The target is the minor capsid protein: MAFAILRHSKRGALMNNLMIHSCTYEAPATSDRDGNKTYGAPVELQRVRVVMELATVRNNEGEAKNDVGTLYYTPFVSSPQIIPEELARVTWQGKTYTIRKVYPCYTQGGEVVHHYEAALV

The starting minibinder is: QERSIYRFMDFLFRVFKDSVRNKEISLTPEDVEDILEEFTYFFPFFFGGSGDPELTRIIRDFKRRFKEFVRREQ

Co-folded model of the target and the binder:
């Protein structure tokens, strides 16, 4: 806590200057009885980062070779508080993507997520 | 299985590289040191207790790699 308190005005601003993107997030579609698919209500995510480049394929964690980018969401910086979901829809700079896979990245001990990586296709 | 500290370091590198490539930030050497202190302050809280020799080495390697990247982009 002392780090955040003593350095809030200077170093907190630098970290926040990296998480500067906003995107529209819609929870995965559900089907009604007629087969119509409806995504969740749009949520404007703030203080996220969208990086558009081909992701490196990872053995046990990232298997698709055609990912076009990654959405980074950090629970202690990004808002509102959500948990990114596979098959959700993300709109970034006028283009719509689907989340293929979500990788929660944990602190030591496995209890706390320090960020999520959502692969975009 | 990869240790979570390496995934956190990869996250920081990828986000930072993207910001530099997009010319969203301009860094002095002092800014670089401040960013590194901010990034690494949380490593003991997230990834191990203070005094862990392996954690200390990992942080040192991260700082070296980060500074090398910044130098190459200037």
């Amino acid at each position: 806590m002392a780090f955040a308190i003593l350095r809030h005005s200077k170093r907190g601003a630098l970290m926040n200057n990296l998480m500067i993107h906003s995107c529209t997030y819609e929870a995965p579609a559900t089907s009604d009885r007629d087969g119509n698919k409806t995504y969740g209500a749009p949520v404007e995510l703030q203080r996220v980062r969208v990086v558009m480049e081909l992701a490196t394929v990872r053995n046990n964690e990232g298997e698709a070779k055609n990912d076009v980018g990654t959405l980074y969401y950090t629970p202690f910086v990004s808002s509102p508080q959500i948990i990114p979901e596979e098959l959700a829809r993300v709109t970034w700079q006028g283009k719509t993507y689907t989340i293929r896979k979500v990788y929660p990245c944990y602190t030591q001990g496995g209890e706390v997520v320090h960020h999520y990586e959502a692969a975009l296709v | 299985q990869e240790r979570s500290i390496y995934r956190f370091m990869d996250f920081l590198f990828r986000v930072f590289k993207d910001s530099v490539r997009n010319k969203e930030i301009s860094l002095t050497p002092e800014d670089v040191e401040d960013i590194l202190e901010e990034f690494t302050y949380f490593f003991p809280f997230f990834f191990g207790g203070s005094g862990d020799p392996e954690l200390t080495r990992i942080i040192r390697d991260f700082k070296r790699r980060f500074k090398e990247f910044v130098r190459r982009e200037q």

All structures and outcomes here are computed by a structural model, so they are plausible predictions rather than measurements.

## Position 42

The binder's Phe42 rests against the target's Phe3. Does Phe42→Asp leave predicted binding unchanged?

Yes, essentially. Asp42 forms a salt bridge with the target's Arg11, perhaps offsetting the lost hydrophobic packing. The starting design stays.

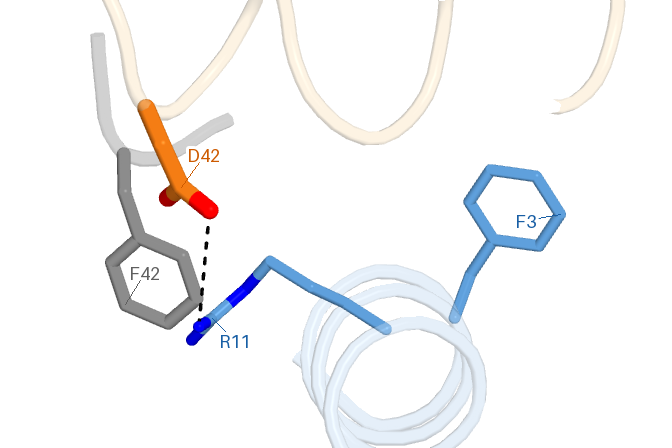
Phe42→Asp beside the target's Phe3 and Arg11, with the old side chain gray, the new one orange and target residues blue. Throughout, dashed lines are the polar contacts of just the one model drawn; the text counts only contacts that most of the models share.

## Three phenylalanines and an arginine

The binder's Phe11 sits against the target's Met19, Tyr72 and His115, while its Arg14 hydrogen-bonds to that tyrosine. Its Phe42 meets target Phe3, and its Phe47 grazes the area around target Gln108. With Phe11→Gln, Arg14→Ala, Phe42→Leu and Phe47→Asn, would predicted binding get stronger?

No, it is predicted to weaken sharply, and no reliable pose emerges. Losing the contacts around target Tyr72 is a plausible cause, though no single change can be blamed.

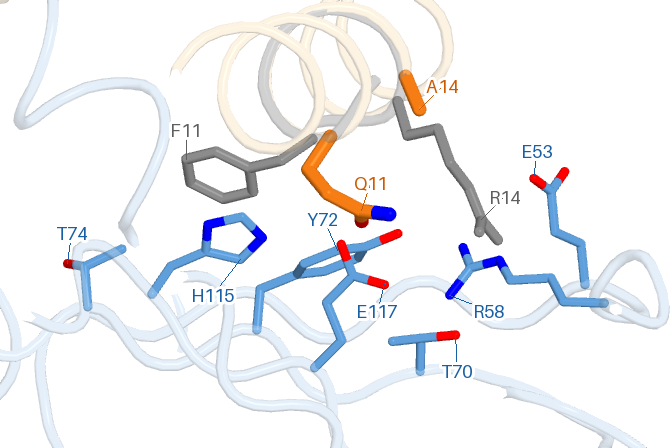
Phe11→Gln and Arg14→Ala, overlaid on the earlier pose near the target's Arg58, Tyr72 and His115.

## Position 14

The binder's Arg14 bonds to target Tyr72 but lies near another positive charge, target Arg58. Does Arg14→Leu reduce predicted binding?

Yes, modelled binding drops steeply, and the binder's placement becomes uncertain. Arginine's long, polar side chain seems worth more than any relief from charge repulsion.

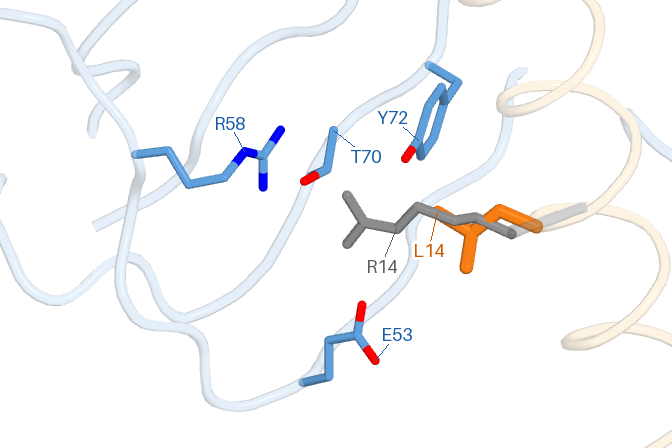
Arg14→Leu near the target's Glu53, Arg58 and Tyr72.

## A charge reversal

The binder's Arg21 forms a salt bridge with the target's Glu53. Does Arg21→Glu leave predicted binding unchanged?

Yes, the prediction hardly moves, and the change is not kept. Glu21 finds no lasting partner, suggesting that the bridge contributes little.

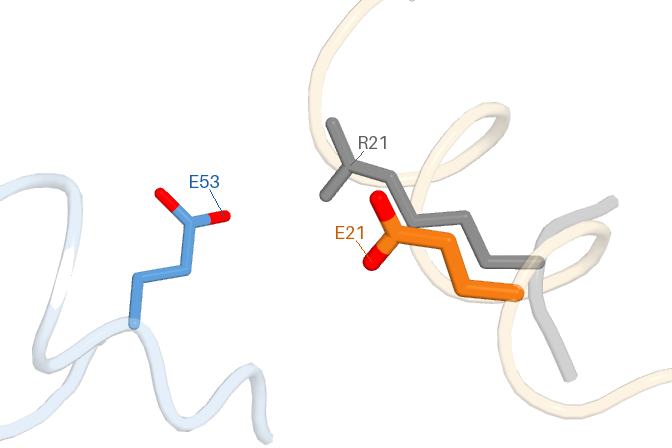
Arg21→Glu beside the target's Glu53.

## Along the first helix

The binder's Ser4 hydrogen-bonds to the backbone of target Tyr106, and its Phe16 brushes target Leu18. Its Asp18 and Arg21 pair with the target's Arg49 and Glu53, respectively. If it carried Ser4→Thr, Phe16→Met, Asp18→Trp and Arg21→His, would modelled binding strengthen?

No, predicted binding is far weaker, with no dependable arrangement to inspect. Trading a salt-bridging aspartate for bulky tryptophan is one possible cause.

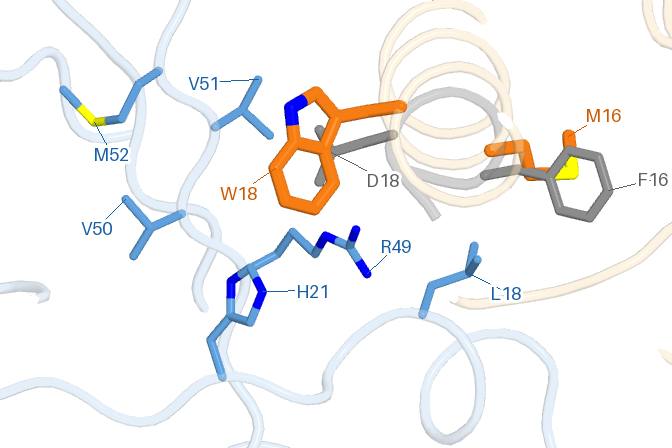
Asp18→Trp and Phe16→Met near the target's Leu18, Arg49 and Val51.

## Four larger side chains

The binder's Ser4 bonds to target Tyr106, and its Ile35 touches target Leu14. Its Val15 nestles among the target's Leu18, Arg49 and Tyr72, with its Ser19 at the edge of that patch. Do Ser4→Glu, Val15→Ile, Ser19→Arg and Ile35→Phe reduce predicted binding?

Yes, greatly, and the model cannot place the binder with confidence. Crowding, or repulsion between the new arginine and target Arg49, could be responsible.

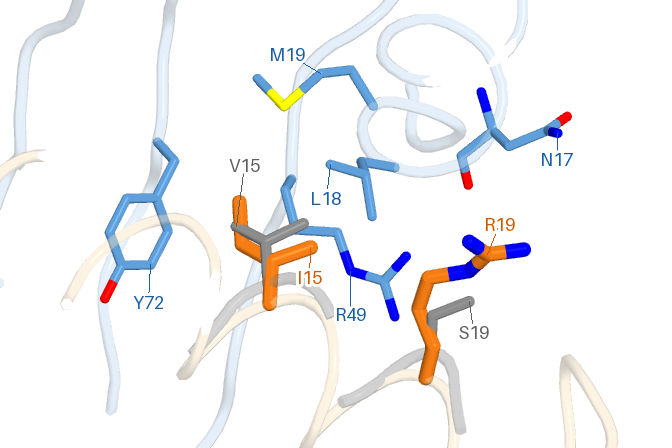
Val15→Ile and Ser19→Arg near the target's Leu18, Arg49 and Tyr72.

## Position 4

The binder's Ser4 hydrogen-bonds to the target backbone at Tyr106. Does Ser4→Asp leave predicted binding unchanged?

No, predicted binding goes up, making this the best design so far. Asp4 keeps the bond and also packs against that tyrosine. A short carboxylate is a good partner for a backbone NH, which may explain the gain, although the whole pose also shifts.

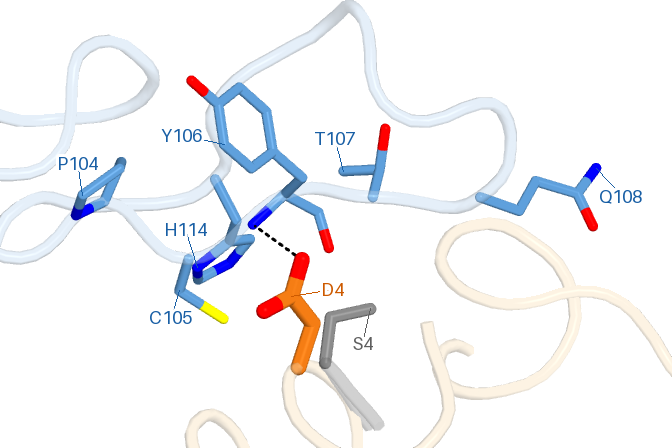
Ser4→Asp beside the target's Cys105, Tyr106 and Thr107.

## Position 11

In the Asp4 design, the binder's Phe11 touches the target's Met15, Met19, Tyr72 and His115. Would Phe11→Met make predicted binding stronger?

No, it is expected to stay about the same, so Phe11 remains. Methionine keeps these partners except Met19, and is probably flexible enough to fill much of the ring's space.

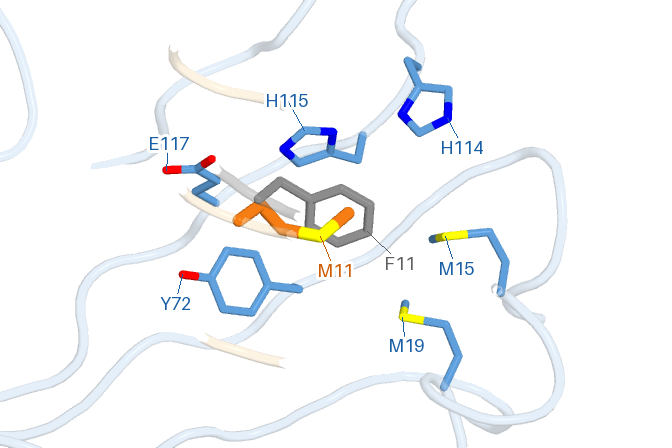
Phe11→Met among the target's Met15, Met19, Tyr72 and His115.

## Positions 11 and 38

The binder's Glu38 lies against target Leu14 and hydrogen-bonds to its backbone, while binder Phe11 occupies the patch just described. Do Phe11→Met and Glu38→Asp together reduce predicted binding?

Yes, computed binding falls. Met11 touches the target's Tyr72 and His115 but neither methionine, and Asp38 scarcely reaches the target. Since Met11 alone is tolerated, the shorter acid probably tips the balance in this setting.

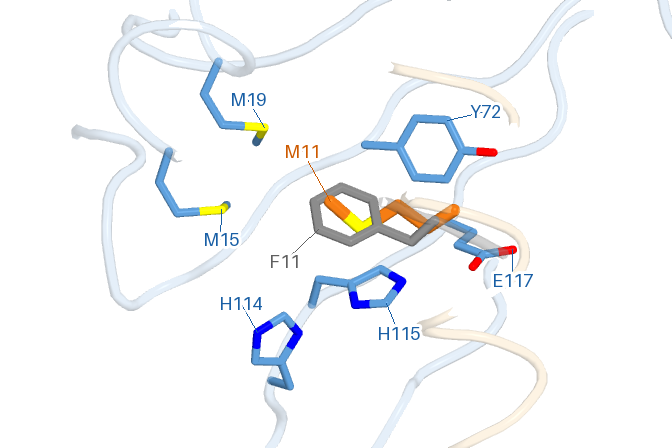
Phe11→Met in the paired variant, near the target's Met15, Met19, Tyr72 and His115.

## Removing charges

The binder's Asp4 bonds to target Tyr106, and its Ile25 skims target Leu18. Its Arg7 and Arg14 form salt bridges with the target's Glu117 and Glu53, respectively. Do Asp4→Ser, Arg7→Leu, Arg14→Leu and Ile25→Val leave predicted binding unchanged?

No, it drops heavily in the model, leaving no trustworthy pose. Arg14→Leu was very damaging alone and may suffice here, so we learn little about Arg7.

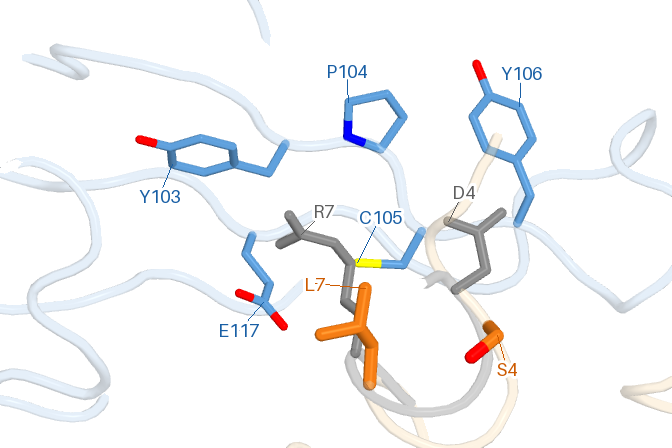
Arg7→Leu and Asp4→Ser near the target's Cys105, Tyr106 and Glu117.

## Position 42 revisited

In the Asp4 design, the binder's Phe42 has no consistent target partner. Would Phe42→Asp now strengthen predicted binding?

No, the prediction stays about level, and Phe42 is retained. Asp42 only grazes the target's Arg11, so little seems to be gained or lost.

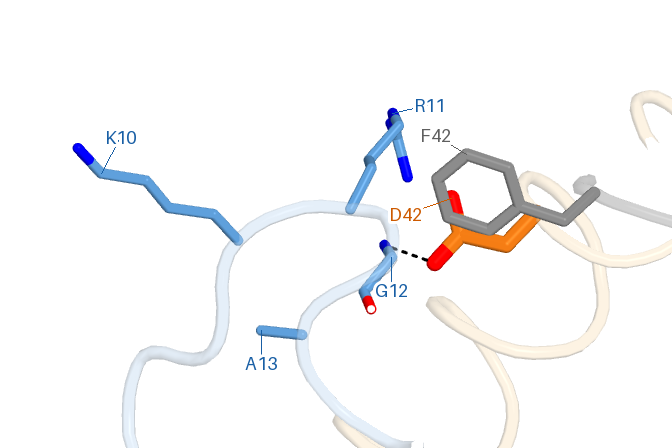
Phe42→Asp near the target's Lys10 and Arg11.

## Positions 11 and 16

The binder's Phe11 fills the patch by target Met19 and Tyr72, while its Phe16 lightly touches target Leu18. Do Phe11→Leu and Phe16→Met reduce predicted binding?

Yes, severely, and the modelled pose is unreliable. Branched leucine may fit where flexible methionine does not need to strain, but only awkwardly. Phe16→Met could equally be responsible, since it also appears in an earlier variant that fared very poorly.

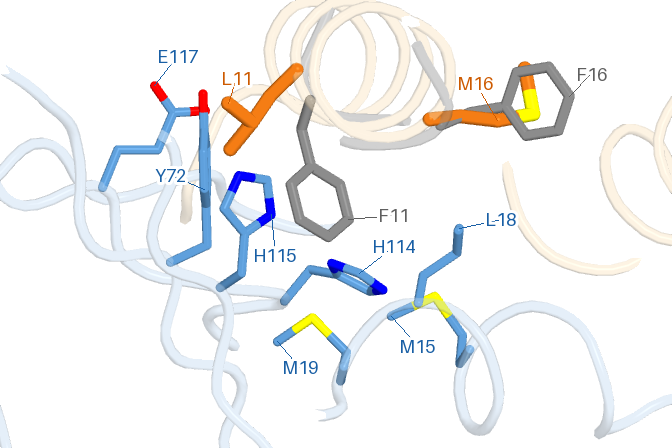
Phe11→Leu and Phe16→Met, overlaid on the earlier pose near the target's Leu18, Met19 and Tyr72.

## Positions 8 and 25

The binder's Phe8 leans on target His114, and its Ile25 just reaches target Leu18. Do Phe8→Leu and Ile25→Tyr leave predicted binding unchanged?

No, computed binding goes far down. Leu8 still meets target His114 and Tyr25 finds target Asn17, while binder Phe11 loses target Met19. These modest differences do not readily explain so large a drop.

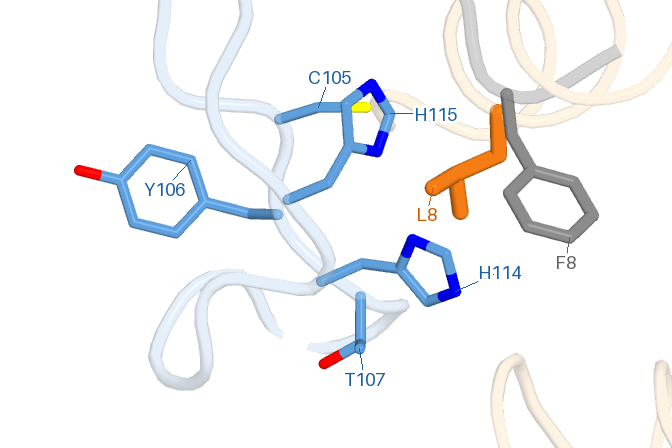
Phe8→Leu beside the target's His114 and His115.

## Position 15

The binder's Val15 sits among the target's Leu18, Arg49 and Tyr72. If the binder carried Val15→Met, would predicted binding get stronger?

No, it is expected to weaken greatly. The methionine keeps those neighbors and reaches target Met19, which binder Phe11 no longer touches. The longer chain may be intruding on the ring's space.

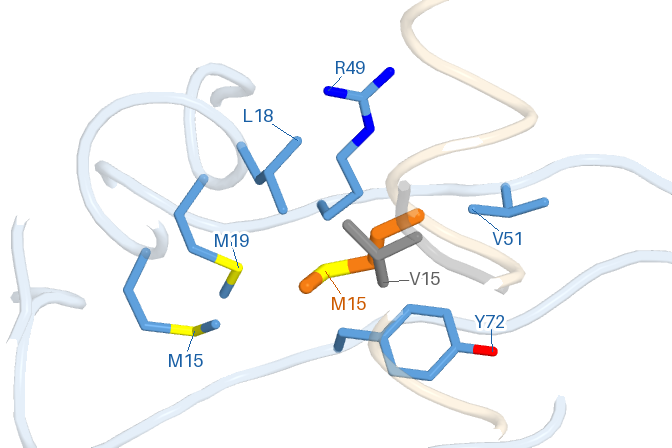
Val15→Met among the target's Leu18, Met19, Arg49 and Tyr72.

## Position 38

The binder's Glu38 meets target Leu14 through packing and a backbone hydrogen bond. Does Glu38→Tyr reduce predicted binding?

No, modelled binding holds, though the change is not adopted. Tyr38 keeps the packing without the bond, so its ring may compensate.

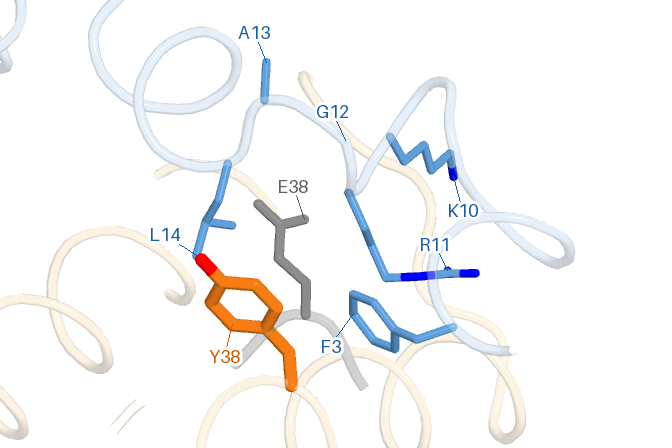
Glu38→Tyr near the target's Arg11 and Leu14.

## Two helices and a loop

The binder's Val15 sits by target Leu18, and its Glu38 by target Leu14. In its loop, Phe45 has no stable partner, while Phe46 touches the target's Phe76, Thr107 and His114 and shares a backbone hydrogen bond with Gln108. Do Val15→Ile, Glu38→Asp, Phe45→Glu and Phe46→Asn leave predicted binding unchanged?

No, predicted binding rises, and all four changes join Asp4 in the best design so far. Ile15 keeps valine's partners, Asp38 meets target Arg11, and neither new loop residue holds a target contact. The binder's Phe42 now reaches target Phe76, so a more polar loop may let it replace Phe46. Isoleucine may also fit more snugly, but the contributions cannot be separated.

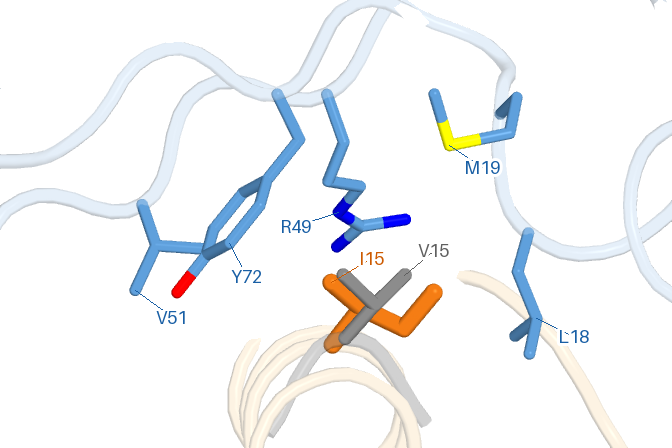
Val15→Ile among the target's Leu18, Arg49 and Tyr72.

## The third helix

The binder's Arg57 and Ile58 make no sustained contact with the target. Would Arg57→Glu and Ile58→Leu strengthen predicted binding?

Yes, it gets stronger in the model, and both are carried forward. Neither new residue engages the target, but the binder's Asp4, Leu27 and Ile35 gain packing against the target's Cys105, Asn17 and Ala13, respectively. The effect is presumably indirect, perhaps through how the helices settle together.

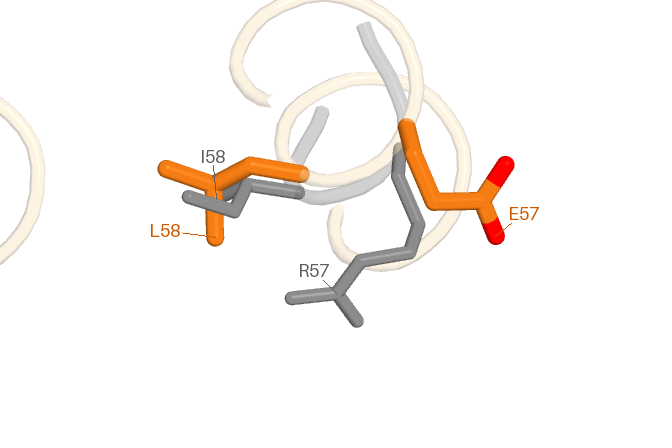
Arg57→Glu and Ile58→Leu, with no target residue close enough to draw.

## Histidine at position 14

The binder's Arg14 still hydrogen-bonds to target Tyr72, close to target Arg58. Does Arg14→His reduce predicted binding?

Yes, computed binding falls sharply. His14 keeps that bond, adds one to the backbone of target Glu53, and packs against the target's Val51, Ala55 and Tyr72. Elsewhere, the binder gains some contacts but loses others, including Phe11's with target Met19. The shorter side chain may draw the helix into a less favorable position.

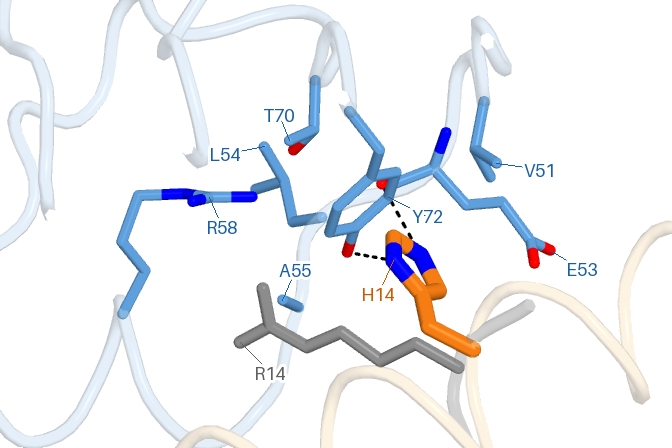
Arg14→His near the target's Val51, Glu53, Ala55 and Tyr72.

## What the predictions favor

The best design overall carries Ser4→Asp, Val15→Ile, Glu38→Asp, Phe45→Glu, Phe46→Asn, Arg57→Glu and Ile58→Leu. It is predicted to bind far better than the start, with a confidently modelled interface.

Its sequence is: QERDIYRFMDFLFRIFKDSVRNKEISLTPEDVEDILEDFTYFFPENFGGSGDPELTELIRDFKRRFKEFVRREQ

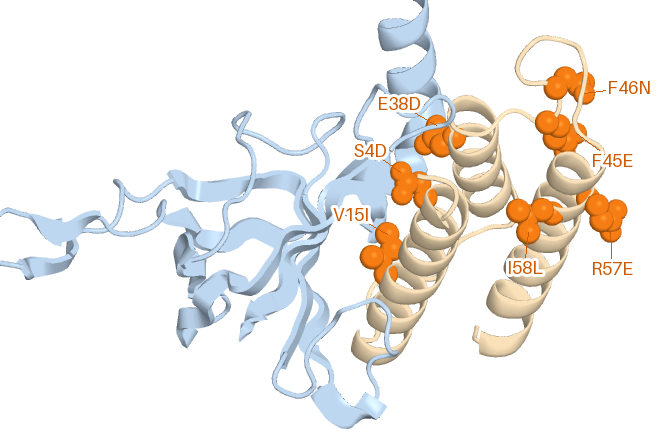
The final complex, with the target pale blue, the binder pale orange and side chains that differ from the start as orange spheres.

The predictions favor a first helix with a hydrophobic center and polar anchors. The center is the binder's Phe8, Phe11 and Ile15, covering the target's Leu18, Met19, Tyr72, His114 and His115. Position 11 suits phenylalanine and tolerates methionine as a lone change, while position 15 suits compact, branched valine or isoleucine. The best-supported anchors are aspartate at 4, bonding to the backbone of target Tyr106, and arginine at 14, bonding to target Tyr72. The binder's Arg7 also pairs with target Glu117, and its Asp18 and Glu24 with target Arg49, though no variant isolates these bridges.

Farther along, the binder's Asp34 bonds to the target backbone at Gly12 and Ala13, and its Glu37 pairs with target Lys10. With polar residues at 45 and 46, its Phe42, earlier dispensable, occupies the patch formed by the target's Phe76, Thr107 and His114.

The predictions argue against leucine or histidine at binder position 14 and methionine at 15. Less directly, they caution against leucine at 8 or 11 and methionine at 16. Above all, they disfavor adding contacts at the center's expense: several variants that gain new partners while parting binder Phe11 from target Met19 are predicted to bind far worse.